User: The target is a DUF4440 domain-containing protein from the Terrabacteria group.

Target sequence: MNNSVEEVREVLERYIKGTYTADIPMLESVFHIEARMTGYLGDQLLIGTPAPFIEDMGSQASMKEQGIPYQAEVRDVEVNGSVAKATVHETGFRGSAELVDHFHLLCENGEWKIISKTFTTIG

Starting nanobody, numbered sequentially along the chain: QVQLVETGGGLVQPGGSLRLSCTASGFTSTIYFATWYRQAPGKQRELVAVINTRRNIINYTDSVRGRFTISRDNTKNMVYLQMNSLKPEDTAVYYCNVNLRLSWGQGTQVTVSS

Computed backbone of the complex, before any changes:
Amino acid sequence: MNNSVEEVREVLERYIKGTYTADIPMLESVFHIEARMTGYLGDQLLIGTPAPFIEDMGSQASMKEQGIPYQAEVRDVEVNGSVAKATVHETGFRGSAELVDHFHLLCENGEWKIISKTFTTIG
Amino acid sequence: QVQLVETGGGLVQPGGSLRLSCTASGFTSTIYFATWYRQAPGKQRELVAVINTRRNIINYTDSVRGRFTISRDNTKNMVYLQMNSLKPEDTAVYYCNVNLRLSWGQGTQVTVSS
Repeated sequence: MNNSVEEVREVLERYIKGTYTADIPMLESVFHIEARMTGYLGDQLLIGTPAPFIEDMGSQASMKEQGIPYQAEVRDVEVNGSVAKATVHETGFRGSAELVDHFHLLCENGEWKIISKTFTTIG
Repeated sequence: QVQLVETGGGLVQPGGSLRLSCTASGFTSTIYFATWYRQAPGKQRELVAVINTRRNIINYTDSVRGRFTISRDNTKNMVYLQMNSLKPEDTAVYYCNVNLRLSWGQGTQVTVSS
């Protein structure tokens, strides 16, 4: 039970680190191949897969390389058997944006992966 | 569909000034978040300036602080970058982005050379 919570948290910490460092393989590794990404980036509704977001992150110098004060916190981790949910709250994204990400995850063959990210921009 | 068109680039001598403009056509929302990026030859696109009116933030990368000013005009769906005291190292293609959109324009070339 607590080990599964920490495993899920570790997947989300890899998501956070991959975003901060623009580490494409790390970002690809946290998403299930069938993962969906849906939400409001700024004022635009996006419905699709994680691929466009990951590609955009890799198209520019990372926030870490530029010294941008990006921070994120994993919250509300809940695990029930082989499925989970969690929230990540981000600040300083691309300089100053604030986002909330709602994740669903599943465990398949002993490996936790993000199957859904639903998100919005709050500032 | 939102389209971003950057204009105002050109060839200028060191110490000169340019004002870049970014037009966001097809955009019906208020621009509350705007960024300028630049891409120098052989380098990745990097953040230059950000304005976020919802958080009352205006910020710049260290290399341009005090020389560049980002601003917006929501009545015209325009974003600007006033660039003063230009240096050869400011040579790059400059891109704008509004409200975190994943789309990019073609950019506008700024060349600072004597």

Model: All structures and binding outcomes here are a model's predictions, not experimental observations.

User: The first step changes the binder's S to P at position 29 in CDR1 and V to Q at position 50 in CDR2. What happens?

Model: S29 hydrogen-bonds to target D43, while V50 only grazes target R94 and S96. The variant is predicted to bind better and becomes the working design. P29 makes no lasting contact, but Q50 hydrogen-bonds to S96 and the backbone of R94. These bonds may offset lost framework contacts with target Q60 and I68, though neither change is tested alone.

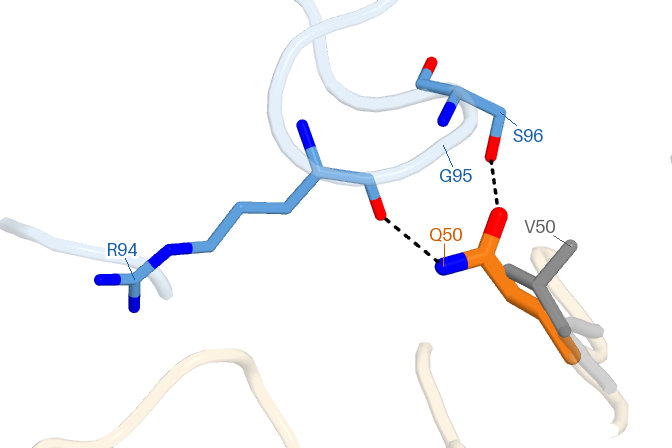
V to Q at position 50 beside target R94, G95 and S96, with the old side chain gray, the new one orange and target residues blue. Here and below, any dashes link polar atoms that lie close in one sampled model; the text goes by what most predictions agree on, which may be fewer bonds.

User: What about N to L at position 52 and N to M at position 99, in CDR3?

Model: N52 hydrogen-bonds to target S96, and N99 to target D43. Computed binding goes down sharply, with no reliable pose, so both asparagines stay. Greasy side chains cannot replace those bonds, a plausible cause.

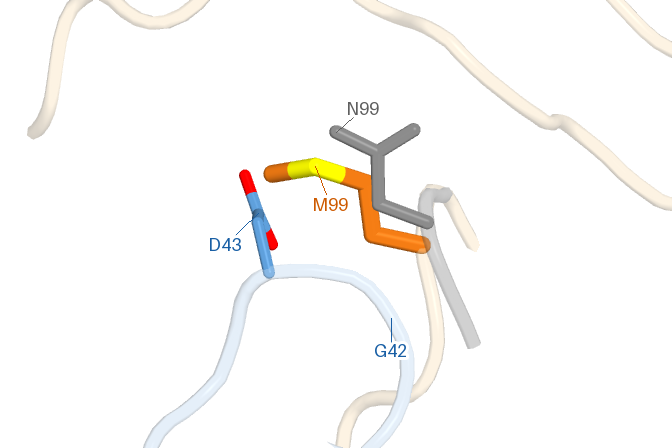
N to M at position 99, overlaid on the earlier pose near target G42 and D43.

User: And Y to W at position 32 with L to Q at position 100?

Model: Y32 rests on target G42 and bonds to the backbone of D43, while L100 nestles against target L41, G42, R94 and A97. The variant is expected to be a much weaker binder and is dropped. W32 reaches target G42, T121 and G123, but Q100 keeps only L41. A polar amide probably suits that largely nonpolar patch poorly.

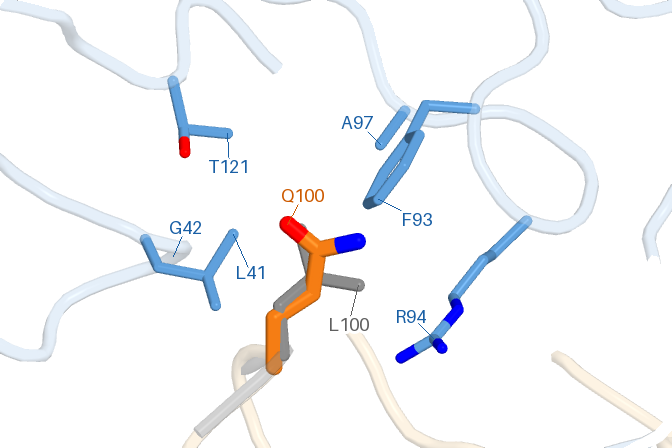
L to Q at position 100 among target L41, G42, R94 and A97.

User: Suppose we take R to D at position 55 and L to I at position 102?

Model: R55 forms a salt bridge with target E98, and L102 lies against target L41, L46 and D56. Predicted affinity decreases greatly, no dependable pose emerges, and neither change is kept. Aspartate would bring negative charge toward E98, and isoleucine's earlier branching may also fit badly.

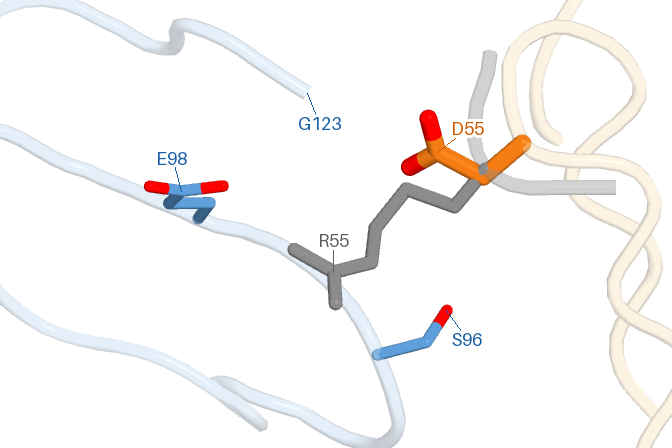
R to D at position 55, superimposed on the earlier pose by target S96, E98 and G123.

User: How do Y to F at position 32 and F to L at position 33 fare?

Model: Y32 contacts target G42 and D43, and F33 leans on target A97. Predicted binding is stronger, making this the working design. F32 spans target G42, T121 and G123, while L33 only brushes S96 and A97. Binder F27 also gains target D43, and L100 gains target F93. Glycines leave backbone exposed, which may suit a flat ring, but the two changes cannot be separated.

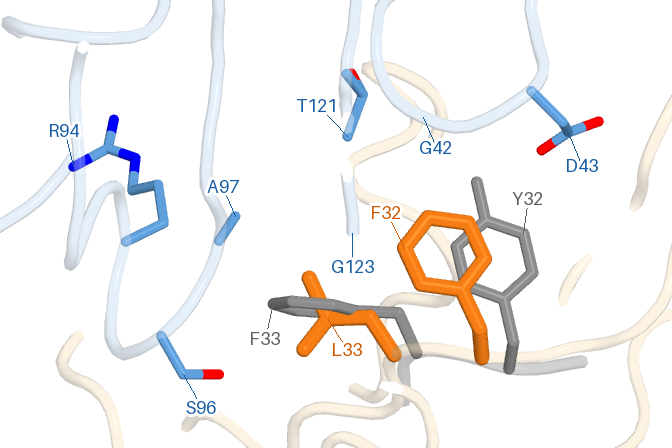
Y to F at position 32 and F to L at position 33, near target G42, S96, A97, T121 and G123.

User: What of F to N at position 27 and F to E at position 32?

Model: F27 sits against target D43, and F32 covers the glycine patch. This pair is predicted to bind worse, so both rings remain. Neither replacement holds a steady contact. Lost packing is a likely reason, and E32 may also be repelled by D43.

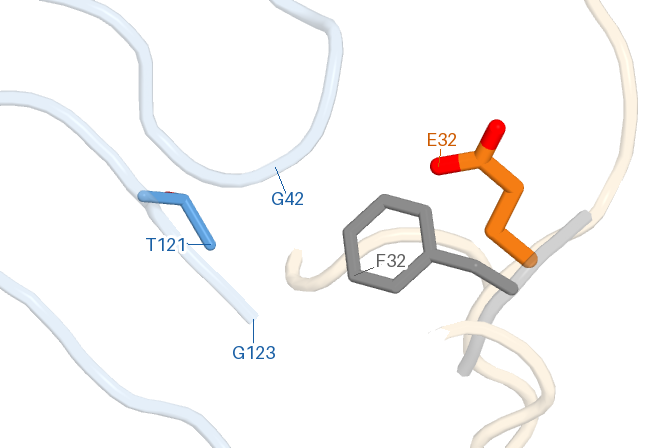
F to E at position 32 beside target G42, T121 and G123.

User: And R to Y at position 54 with R to Q at position 101?

Model: R54 bonds to the backbone of target I122 and touches G123. R101 forms a salt bridge with target D43 and rests on target Q44. Computed binding goes down, and the working design stands. The nanobody adopts a different pose, with Y54 meeting target R36, I47, G48 and T49, and Q101 making only glancing contacts. Losing the salt bridge may help unseat it.

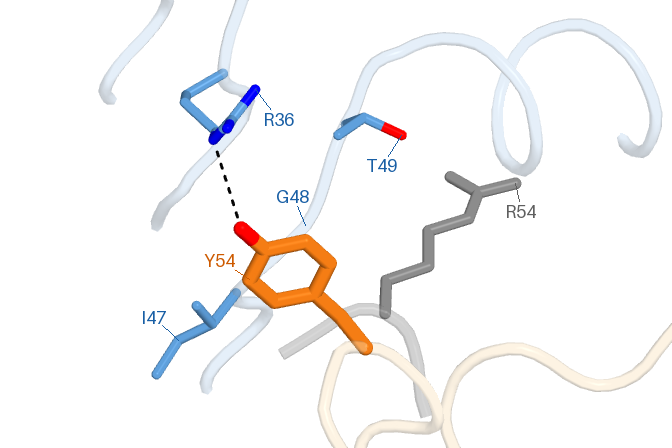
R to Y at position 54 near target R36, I47, G48 and T49, with the old binder laid onto the new pose.

User: What if we reverse the first step, with P to S at position 29 and Q to V at position 50?

Model: P29 now rests on target D43, and Q50 still bonds to target R94 and S96. Predicted affinity is about the same, so the working design is retained. S29 regains its bond to D43 and binder L47 regains target I68, while V50 scarcely reaches the target. These trades may cancel, suggesting that Q50's bonds are dispensable here.

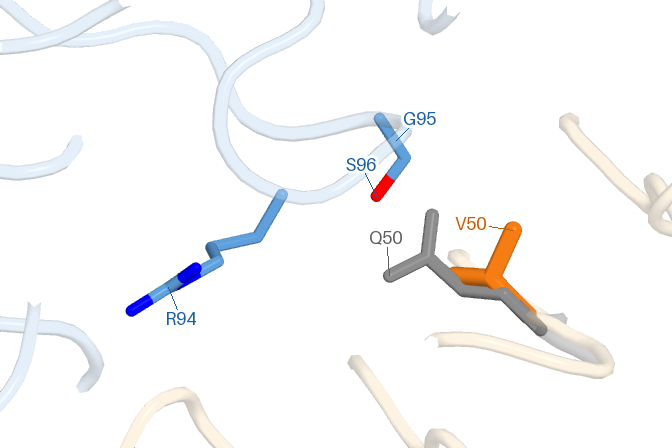
Q to V at position 50 alongside target R94, G95 and S96.

User: How about F to Q at position 27 and N to S at position 52?

Model: F27 contacts target D43, and N52 bonds to target S96, including its backbone. Predicted binding is far weaker, without a credible pose, and the pair is discarded. Serine is polar but may be too short to replace N52, and losing the ring could add to the cost.

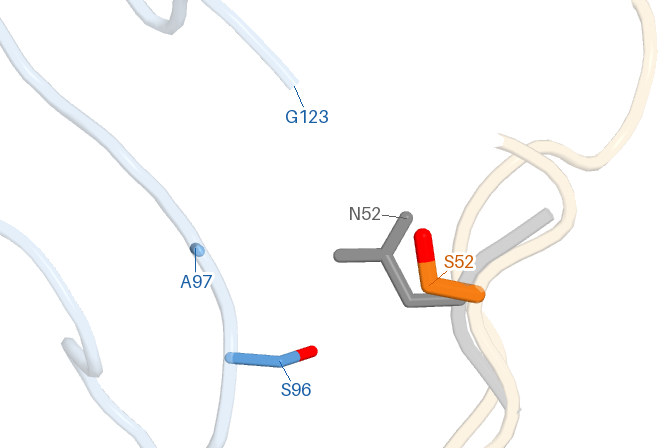
N to S at position 52, placed on the earlier pose near target S96, A97 and G123.

User: What comes of F to I at position 32 and Q to R at position 50?

Model: F32 lies across target G42, T121 and G123, and Q50 bonds to target R94 and S96. The result is predicted to bind much worse, has no trustworthy pose, and is set aside. Isoleucine lacks a flat face, and arginine would put positive charge near R94, so either could be responsible.

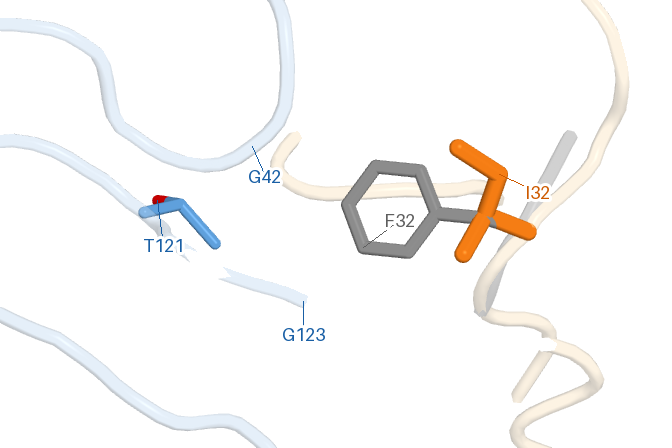
F to I at position 32, overlaid on the earlier pose by target G42, T121 and G123.

User: And I to L at position 57 with L to E at position 100?

Model: I57 touches target S96, while L100 fits against target L41, F93, R94 and A97. Computed binding goes down steeply, leaving no convincing pose, and neither change carries forward. Burying a charge in that patch seems the likelier problem, although the milder change at 57 is not tested separately.

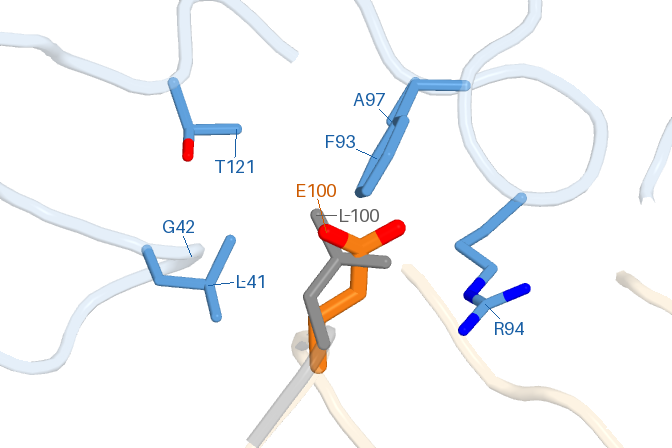
L to E at position 100, set on the earlier pose among target L41, F93, R94 and A97.

User: What about L to S at position 100 and R to F at position 101?

Model: L100 occupies that same patch, and R101 pairs with target D43. This is expected to be a far weaker binder, again lacking a reliable pose, so both residues stay. Serine would probably leave a gap, and phenylalanine cannot form the salt bridge.

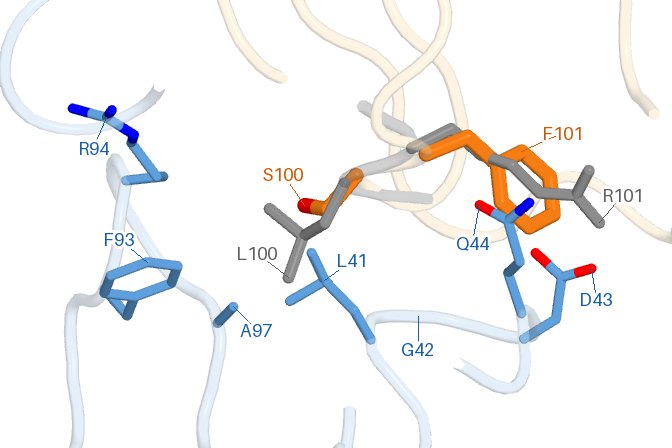
L to S at position 100 and R to F at position 101, superimposed on the earlier pose near target L41, D43, Q44 and A97.

User: How do L to E at position 33 and Q to V at position 50 turn out?

Model: L33 just brushes target S96 and A97, while Q50 bonds to target R94 and S96. Predicted affinity increases, and this becomes the working design. E33 and V50 hardly contact the target, but framework Y37 now bonds to target Q60 and R94, and binder L47 meets target I68. The framework may sit better, and E33 might complement R94's charge, though no salt bridge appears.

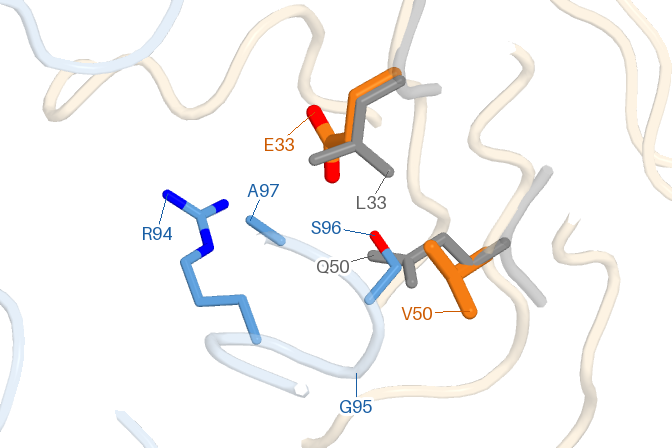
L to E at position 33 and Q to V at position 50, near target R94, G95, S96 and A97.

User: And N to R at position 52 with L to H at position 100?

Model: N52 bonds to target S96, and L100 contacts target L41, G42, R94 and A97. Predicted binding is much weaker, no pose is dependable, and the working design holds. Arginine may be too long for its site, and histidine too polar for the leucine's patch.

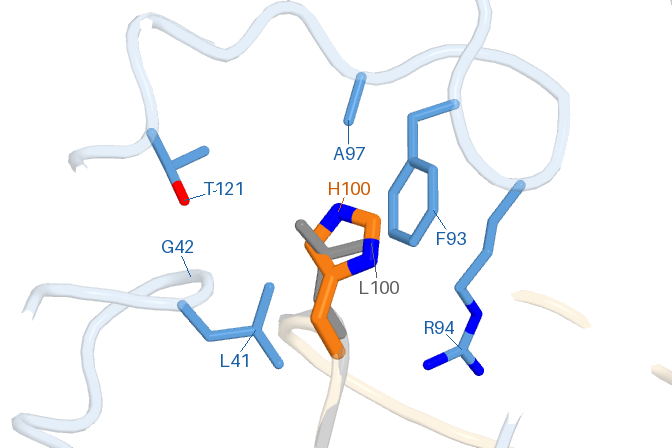
L to H at position 100, laid onto the earlier pose among target L41, G42, R94 and A97.

User: What happens with L to F at position 100 and L to Q at position 102?

Model: Both leucines touch target L41, with L102 also reaching target P52 and D56. The variant is predicted to bind worse and is not kept. F100 packs against only L41 and A97, Q102 against only L41, and binder F32 loses target T121 and G123. The bulkier ring may shift the loops, while glutamine offers less nonpolar surface.

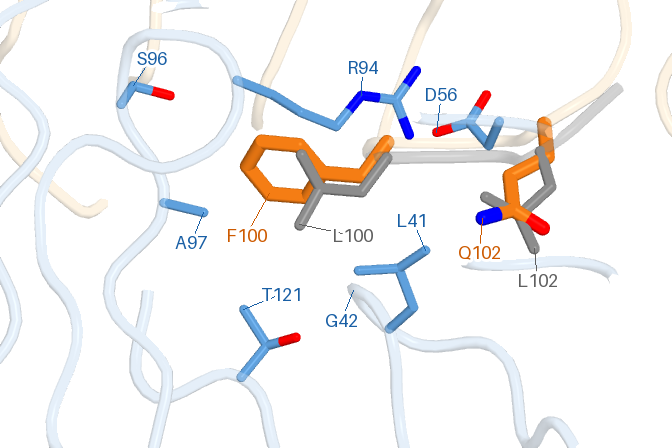
L to F at position 100 and L to Q at position 102, near target L41, D56, R94 and A97.

User: And R to Y at position 54 with L to Y at position 102?

Model: R54 touches target G123, and L102 contacts target L41, P52 and D56. Computed binding goes down, so neither change is adopted. Y54 keeps G123 and Y102 adds target L46 and F53, but binder R55, N99 and L100 each lose a contact. The larger residue at 102 may displace its neighbors, though the contacts alone do not settle the cause.

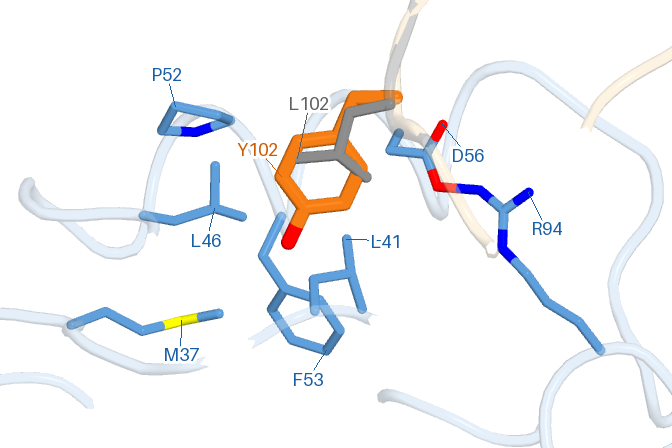
L to Y at position 102 among target L41, L46, P52, F53 and D56.

User: Which design comes out best, and what does this target want?

Model: The best is the working design from step 13: QVQLVETGGGLVQPGGSLRLSCTASGFTPTIFEATWYRQAPGKQRELVAVINTRRNIINYTDSVRGRFTISRDNTKNMVYLQMNSLKPEDTAVYYCNVNLRLSWGQGTQVTVSS

It carries S to P at position 29, Y to F at position 32 and F to E at position 33, and is predicted to bind far better than the start, with a confidently modelled interface.

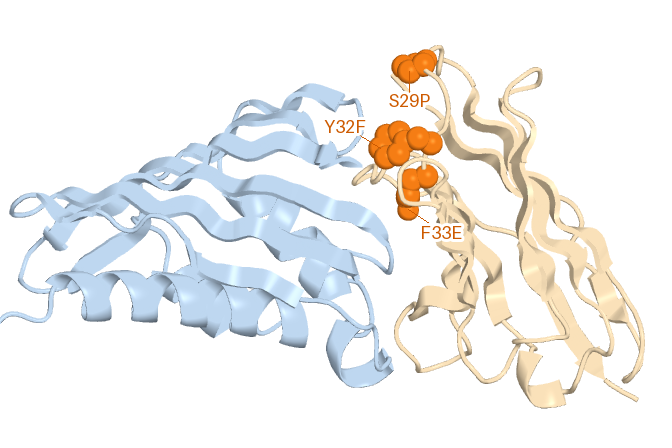
The final complex, with the target pale blue, the binder pale orange and side chains that differ from the start as orange spheres.

Since changes come in pairs, individual preferences are inferences. The predictions favor leucines at binder positions 100 and 102 around target L41, and phenylalanine at 32 over target G42, T121 and G123. They favor arginines at 55 and 101 facing target E98 and D43, and asparagines at 52 and 99 bonding to target S96 and D43. Binder framework residues Y37, Q44, R45, L47 and W104 supply further hydrogen bonds around target D56 to Q66.

Binder positions 29, 33 and 50 offer the most freedom. The predictions argue against polar, charged or bulkier residues at 100, replacing L102, removing the ring at 32, and giving up either salt bridge or either asparagine.